# A nanobody against a streptococcal phage protein

The starting design was a nanobody of 116 residues, placed with its three CDR loops and part of its framework against a largely helical phage protein from Streptococcus.

Target: MHDSIENWEQAPKHAHSTMNNLLLKAVTDRNAKQLREERGGYNGIDSLTSDELEQYQAFEDMVIAMIGLNMSYQEIKAMAFRNKKTRQRSA

Starting nanobody: QVQLQESGGGLVQPGGSLRLSCAASGDISGFPALGWYRQSPGKQRELVATIILDGTSRHVYSVKGRFTISRENAKNAWYLQMNSLKPEDTGVYYCHAFSVLVPSSWGQGTQVTVSS

Predicted starting complex, target first:
């Protein structure tokens, strides 16, 4: 993901930490600080279960692809965080 | 994990059109992102277009204005309309359904060949 961020025109401020926390929050409902406090470790990623790590890596691959399409942080965030109540209605 | 089946590929002359379809074995309305990738011989698979739940769609720069992704949740399907095809669009096209909660799904691919 680091190389993708370097070429991303629409990168958010503090893009590396922002995107790492986006991935962690989407997979675990926790950011890196919360994971360190609750599970130990250095960076949150090192405390993920095998299933969580697989989900993290799959999501990271999708985010890299979306950055390659020059999608914004807000569009990627909208993709990452589902709203089931909104999806249940045919407006 | 849903199963995906691509269709609509073929041989077409430069400037022609094709419409690719992806049929899913189950409900696609909950997938955060649906997409089309392509792989030319000797190259890495690249994301060509994606559509997310709010209806936002994005396309790689090389196909902007020529390709359009769309989805039909009621039919468990999504599409890639490909217009003004060029020889460099030749490749195997794969549909892809992304979810954070379950493993991603890929189709087996459909060949698109643009040649005079």
């Amino acid at each position: 993901m680091h190389d993708s961020i370097e070429n991303w025109e629409q990168a958010p401020k503090h893009a590396h930490s922002t995107m790492n926390n986006l991935l962690l929050k989407a997979v675990t409902d926790r950011n890196a600080k919360q994971l360190r406090e609750e599970r130990g470790g250095y960076n949150g990623i090192d405390s993920l279960t095998s299933d969580e790590l697989e989900q993290y890596q799959a999501f990271e691959d999708m985010v890299i692809a979306m950055i390659g399409l020059n999608m914004s942080y807000q569009e990627i965030k909208a993709m990452a965080f589902r709203n089931k109540k909104t999806r249940q209605r045919s407006a | 994990q849903v199963q995906l089946q691509e269709s609509g590929g073929g041989l077409v002359q430069p400037g022609g059109s094709l419409r690719l379809s992806c049929a899913a074995s189950g409900d696609i309305s909950g997938f955060p992102a649906l997409g089309w990738y392509r792989q030319s011989p000797g190259k890495q698979r690249e994301l060509v277009a994606t559509i997310i739940l709010d209806g936002t769609s994005r396309h790689v720069y090389s196909v902007k204005g020529r390709f359009t992704i769309s989805r039909e949740n009621a039919k468990n399907a999504w599409y890639l309309q490909m217009n003004s095809l060029k020889p460099e669009d030749t490749g195997v096209y794969y549909c892809h359904a992304f979810s954070v909660l379950v493993p991603s799904s890929w189709g087996q691919g459909t060949q698109v060949t643009v040649s005079s």

Residues are numbered sequentially along each chain, not by an antibody scheme. All structures and binding changes here were computed, and none was observed experimentally.

In CDR3, F98 lay against target F59, M62 and M79, and V100 against target F59. The binder's P32 and I52 also met target M79, while its T50 met target M71. Binder L47 and V60 covered target L69, with L47 also reaching A65. Binder T56 touched target E75, and R58 formed a salt bridge to that glutamate while resting on target L69 and M71.

## CDR3 and the base of CDR2

The first step combined T50→I and V100→Y, at residues touching target M71 and F59 respectively. It left a weaker predicted binder. I50 met target L69, and Y100 reached target N83 and R87 as well as F59, but the binder shifted, and I52 and F98 lost target M79. The added bulk may have gained peripheral contacts at the expense of central ones.

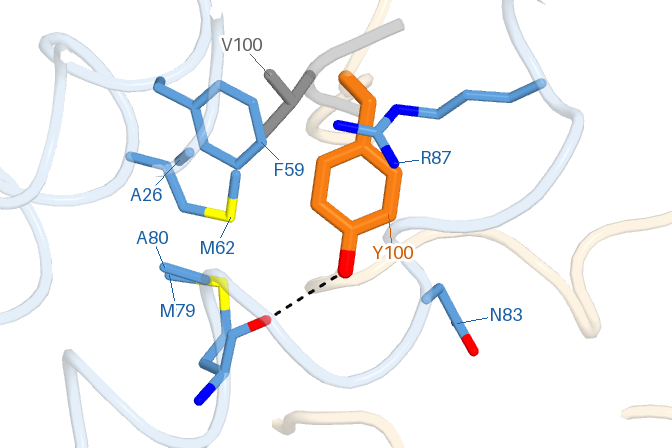
V100→Y near target F59, N83 and R87, with the old side chain gray, the new one orange and target residues blue. These views use one predicted model apiece and draw its polar contacts as dashes; the text follows the consensus of the predictions, so the two can differ.

V102→R replaced a CDR3 valine that had no persistent target contact. This binder was predicted to bind more strongly than the start and became the current lead. The arginine had no persistent contact either, although neighbouring L101 now met target V27. The benefit may have been indirect, through the shape of the loop.

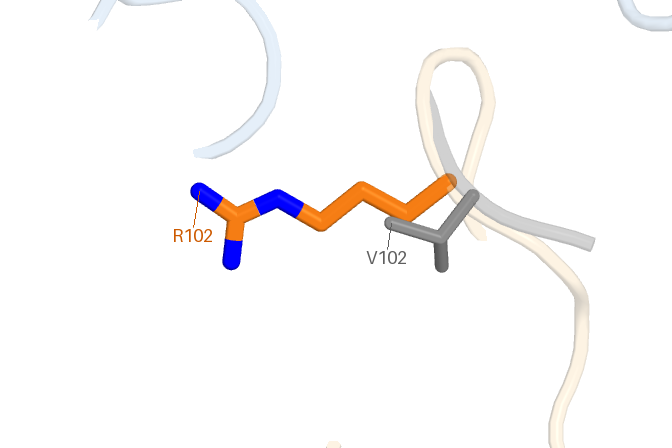
V102→R, with no target residue near enough to draw.

F98→L altered the ring lying against target F59, M62 and M79. The result was a large predicted loss of affinity, with no reliable placement of the binder. Leucine is hydrophobic too, but probably lacked the breadth to span this patch.

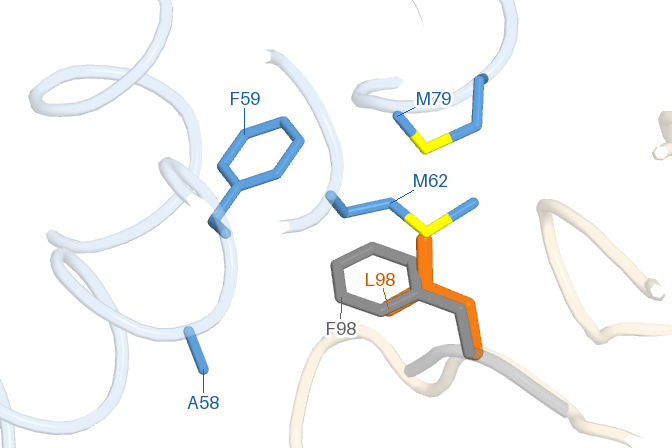
F98→L overlaid on the earlier pose, near target F59, M62 and M79.

## The loops over the target's methionines

Next came A33→Y and I52→F. The CDR1 alanine had grazed target M62, M66 and M79, and the CDR2 isoleucine had rested on target M71 and M79. According to the model, the pair greatly decreased binding, and no dependable pose emerged. Either ring could have crowded these methionines.

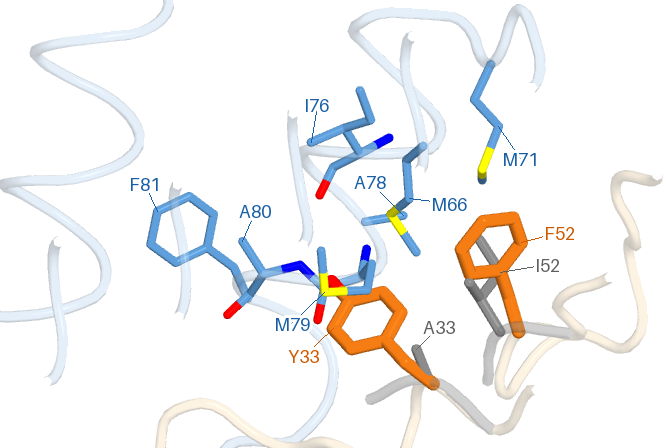
A33→Y and I52→F overlaid on the earlier pose, near target M66, M71 and M79.

P32→V and T50→F replaced a proline on target M79 and a threonine lightly touching target M62, M66, L69 and M71. Against the current lead, they lowered predicted affinity sharply. V32 met target N83 and F50 met target M62, A65 and M66, but the binder moved, and L47 and R58 came off target L69. The ring may have wedged that side away.

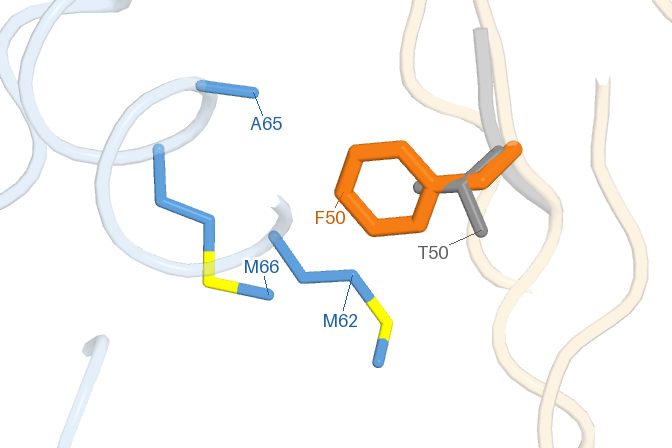
T50→F near target M62, A65 and M66, with the old binder overlaid on the new pose.

I52→R and L101→M came together. I52 had touched target M71 and M79, while L101 touched target V27 and R87 and hydrogen-bonded through its backbone to target Q55. The pair left a much weaker predicted binder of uncertain placement. A charge among methionines seemed the likelier problem, though neither replacement was tried alone.

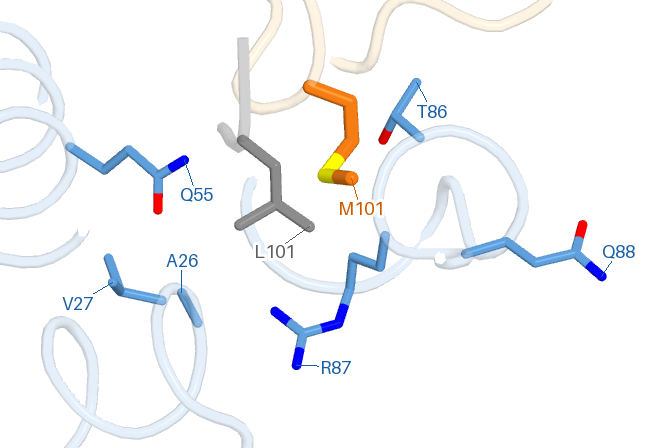
L101→M overlaid on the earlier pose, near target V27, Q55 and R87.

T50→F was then combined with R58→G and S99→A. T50 had only light contacts and S99 no lasting ones, whereas R58 held target L69, M71 and E75. This variant was expected to bind more weakly than the current lead. In a shifted pose, F50 met target A65, M66 and L69, A99 remained free, and binder Y37 gained a hydrogen bond to the backbone of target A58. These gains apparently did not repay losing the salt bridge and the framework's hold on target L69.

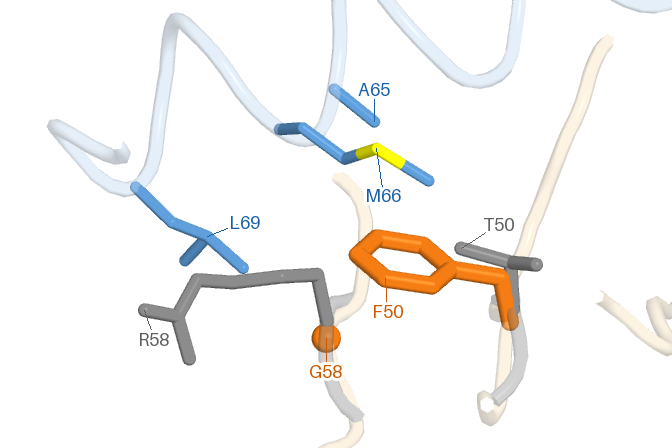
T50→F and R58→G near target A65, M66 and L69, with the old binder overlaid on the new pose.

A33→I and L101→Y enlarged the alanine beside target M62, M66 and M79 and the leucine by target V27, Q55 and R87. Predicted affinity fell steeply, and the model found no convincing pose. Crowding at either site was plausible.

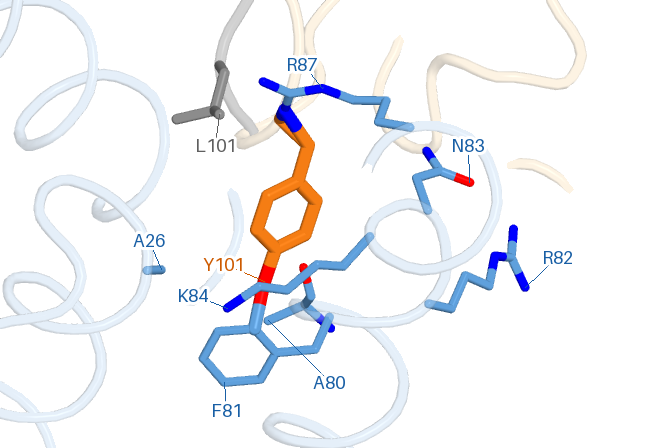
L101→Y near target A26, F81 and R87.

## The CDR2 tip and the flanking loops

I52→L and S104→Q changed the residue on target M71 and M79 and a CDR3 serine without a stable contact. According to the model, they increased binding, and the variant became the current lead. L52 kept target M79 and Q104 brushed target A58, while A33 settled onto target M79 and F98 onto target A58. Leucine's different branching may have improved the fit, but the pair shared the credit.

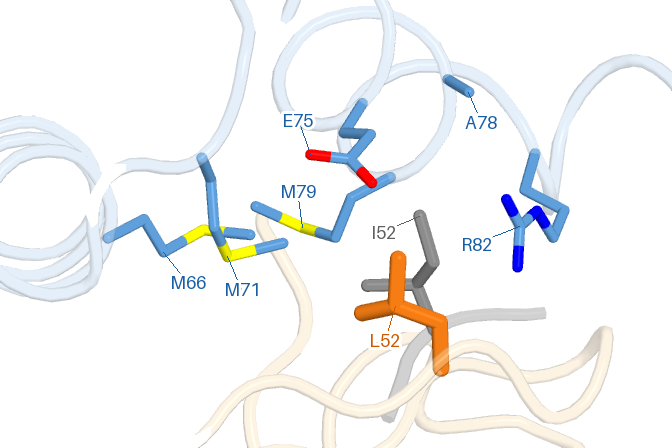
I52→L near target M66, M71 and M79.

L53→S replaced a CDR2 leucine resting on target R82. It kept predicted affinity at about the current lead's level and was not retained. Serine hydrogen-bonded to the same arginine, suggesting that a polar contact could substitute for a hydrophobic one here.

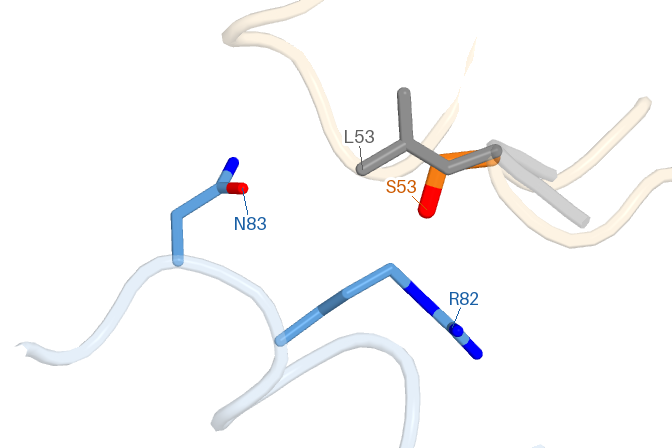
L53→S near target R82 and N83.

D27→R, F98→L and V100→I were made together. D27 had no regular partner, F98 covered target A58, F59, M62 and M79, and V100 touched target A26, V27, F59 and A80. They left a far weaker predicted binder without a trustworthy pose. F98→L had been damaging alone, so little could be inferred about its companions.

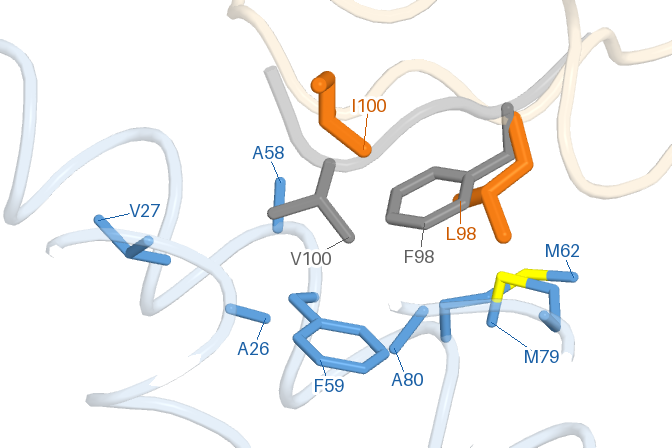
V100→I and F98→L overlaid on the earlier pose, near target V27, F59, M62 and M79.

## CDR1 and the target's C-terminal loop

The next step made F31→Q, P32→Q and H59→N. F31 had no sustained contact, P32 lay on target M79, R82 and N83, and H59 grazed target L69. This binder was predicted to bind more strongly and became the current lead. Q31 and N59 behaved much like their predecessors, but Q32 hydrogen-bonded to the backbone of target M79, A80 and R82. Binder L53 and L101 also gained target N83 and K84 respectively, and T50 traded target M71 for L69. An amide suits the exposed backbone at a helix end, making Q32 the likeliest contributor, though it was not isolated.

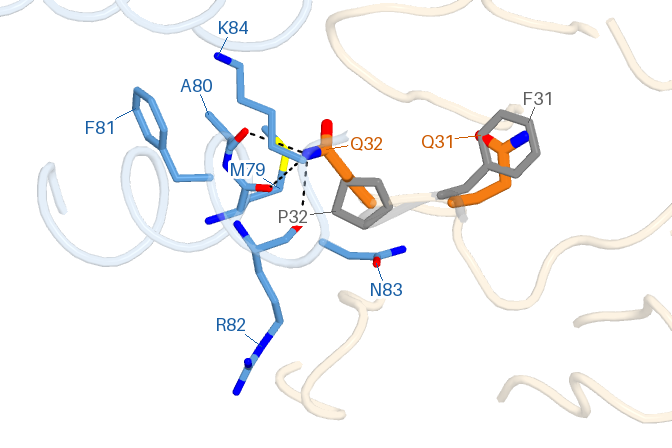
P32→Q and F31→Q near target M79, A80, R82 and N83.

L52→N, L53→K and L101→Y replaced the leucines on target M79, on target R82 and N83, and between target V27 and the K84–R87 stretch. They brought a large predicted loss of affinity and no well-defined pose. Lost hydrophobic contact, lysine beside an arginine, or tyrosine's bulk could each have contributed.

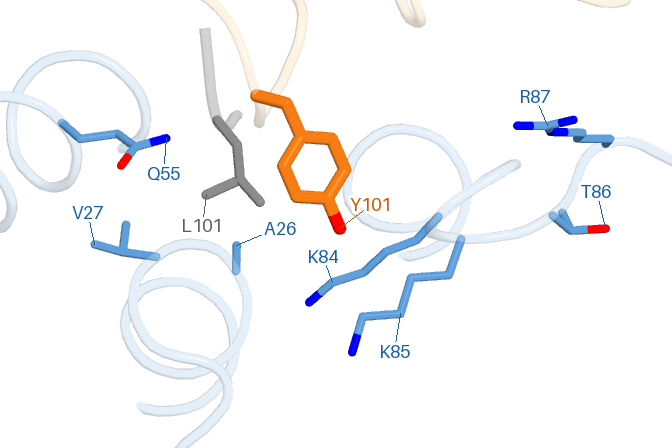
L101→Y near target V27, K84, T86 and R87.

Q32→N and T50→D changed the glutamine bonded to the target backbone and the threonine on target L69. According to the model, binding decreased greatly. N32 kept the bond to target M79 but not those to A80 and R82, D50 only skimmed target M66 and M71, and binder G30 lost its backbone bond to target N83. Asparagine was probably too short, and aspartate poorly suited to nonpolar surroundings.

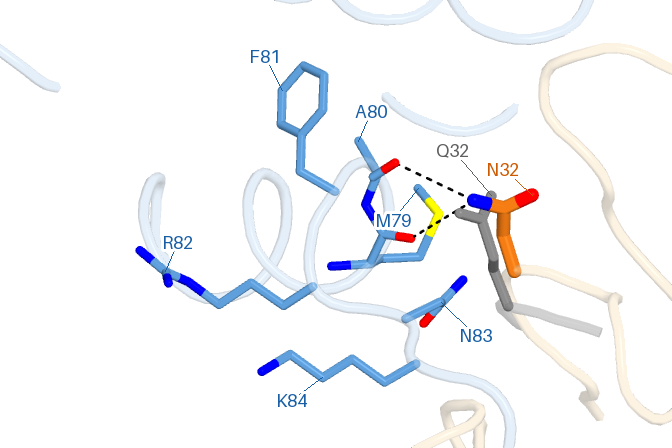
Q32→N near target M79, A80 and R82.

A33→H alone replaced the alanine against target M79. Relative to the current lead, it lowered predicted affinity substantially. Histidine met target M62 instead, and Q32 lost its bonds to target A80 and R82. As the tyrosine and isoleucine variants had hinted, position 33 seemed to have little spare room.

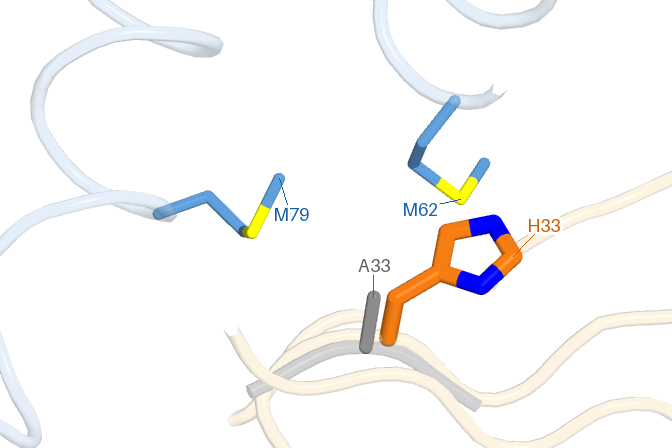
A33→H near target M62 and M79.

## The surface around target M62

F98→M replaced the ring on target A58, F59, M62 and M79. It left a much weaker predicted binder. Methionine kept only target F59 and M62, and CDR1 loosened at Q32 and A33. The rigid ring probably helped seat the neighbouring loop too.

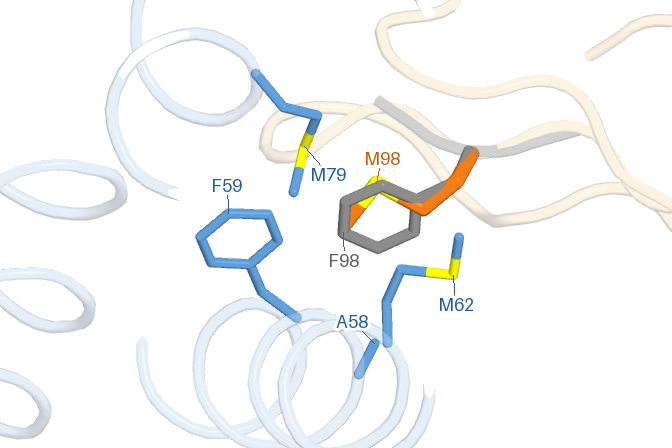
F98→M near target A58, F59, M62 and M79.

H96→Y and R102→I altered a CDR3 histidine grazing target M62 and an arginine that now touched target Q88, near the like charge of target K85. This variant was expected to bind far more weakly than the current lead. Y96 pressed on target M62 and I102 brushed target R87, while G30 and Q32 lost hydrogen bonds. Any relief of charge repulsion was apparently outweighed, through either replacement or both.

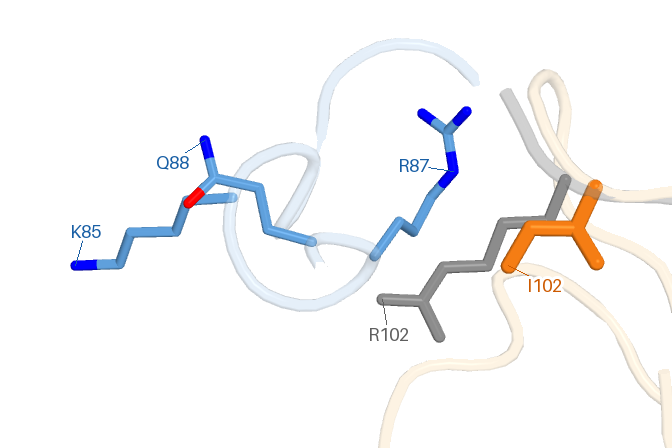
R102→I near target K85, R87 and Q88.

L52→F, H96→Y and F98→D changed residues on target M79, beside target M62, and across the F59 patch. The predicted loss of affinity was large, and the pose was unresolved. Aspartate in place of the ring would have put charge on a hydrophobic surface, a plausible cause even without the other replacements.

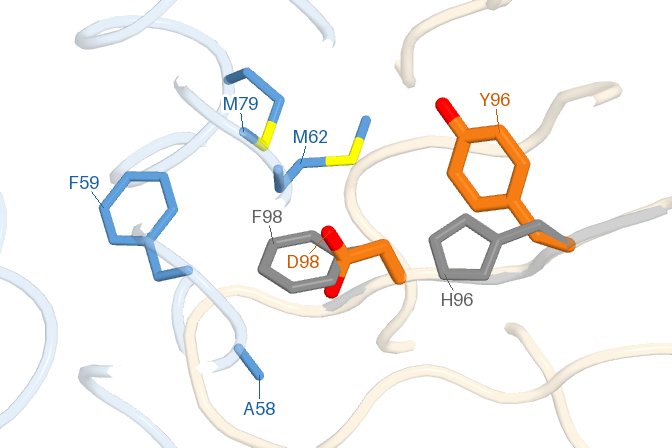
F98→D and H96→Y overlaid on the earlier pose, near target F59, M62 and M79.

T50→F by itself replaced the threonine on target L69. According to the model, it strongly decreased binding. The ring touched target M62, M66, L69 and M71, yet Q32 and A33 lost their packing on target M79. As in the earlier variants carrying F50, local bulk seemed to displace contacts elsewhere.

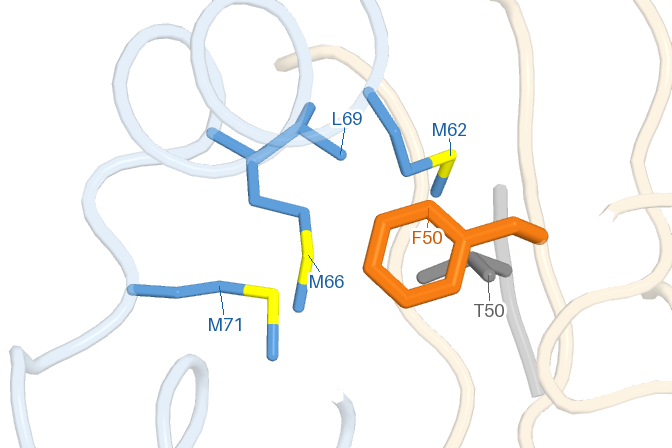
T50→F near target M62, M66, L69 and M71.

## What the target wants

The best design carried F31→Q, P32→Q, I52→L, H59→N, V102→R and S104→Q. It was predicted to bind far better than the start, with a confidently modelled interface.

Final nanobody: QVQLQESGGGLVQPGGSLRLSCAASGDISGQQALGWYRQSPGKQRELVATILLDGTSRNVYSVKGRFTISRENAKNAWYLQMNSLKPEDTGVYYCHAFSVLRPQSWGQGTQVTVSS

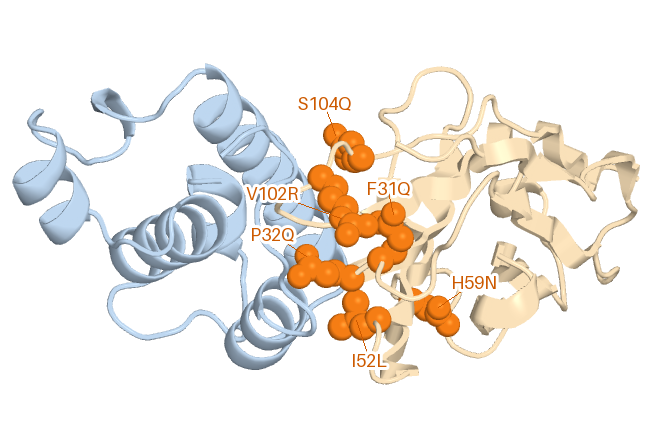
The whole final complex, with the target pale blue, the binder pale orange and side chains that differ from the start as orange spheres.

The predictions favor a close fit over the target's hydrophobic helices, centred on phenylalanine at binder position 98. Around it they favor alanine at 33, a small uncharged residue at 50 and an aliphatic one, such as leucine, at 52. Binder V100 and L101 extended the contact toward target V27, and L47 and V60 covered target L69, although these were not tested singly.

At the edges, the predictions favor glutamine at 32 to reach the target backbone, and retaining R58 opposite target E75. Arginine was preferred to valine at 102 for reasons the contacts left unclear, and position 53 accepted leucine or serine. They argue against bulk at 33 or 50, against giving up the ring at 98, and, more tentatively, against charge among the target's methionines.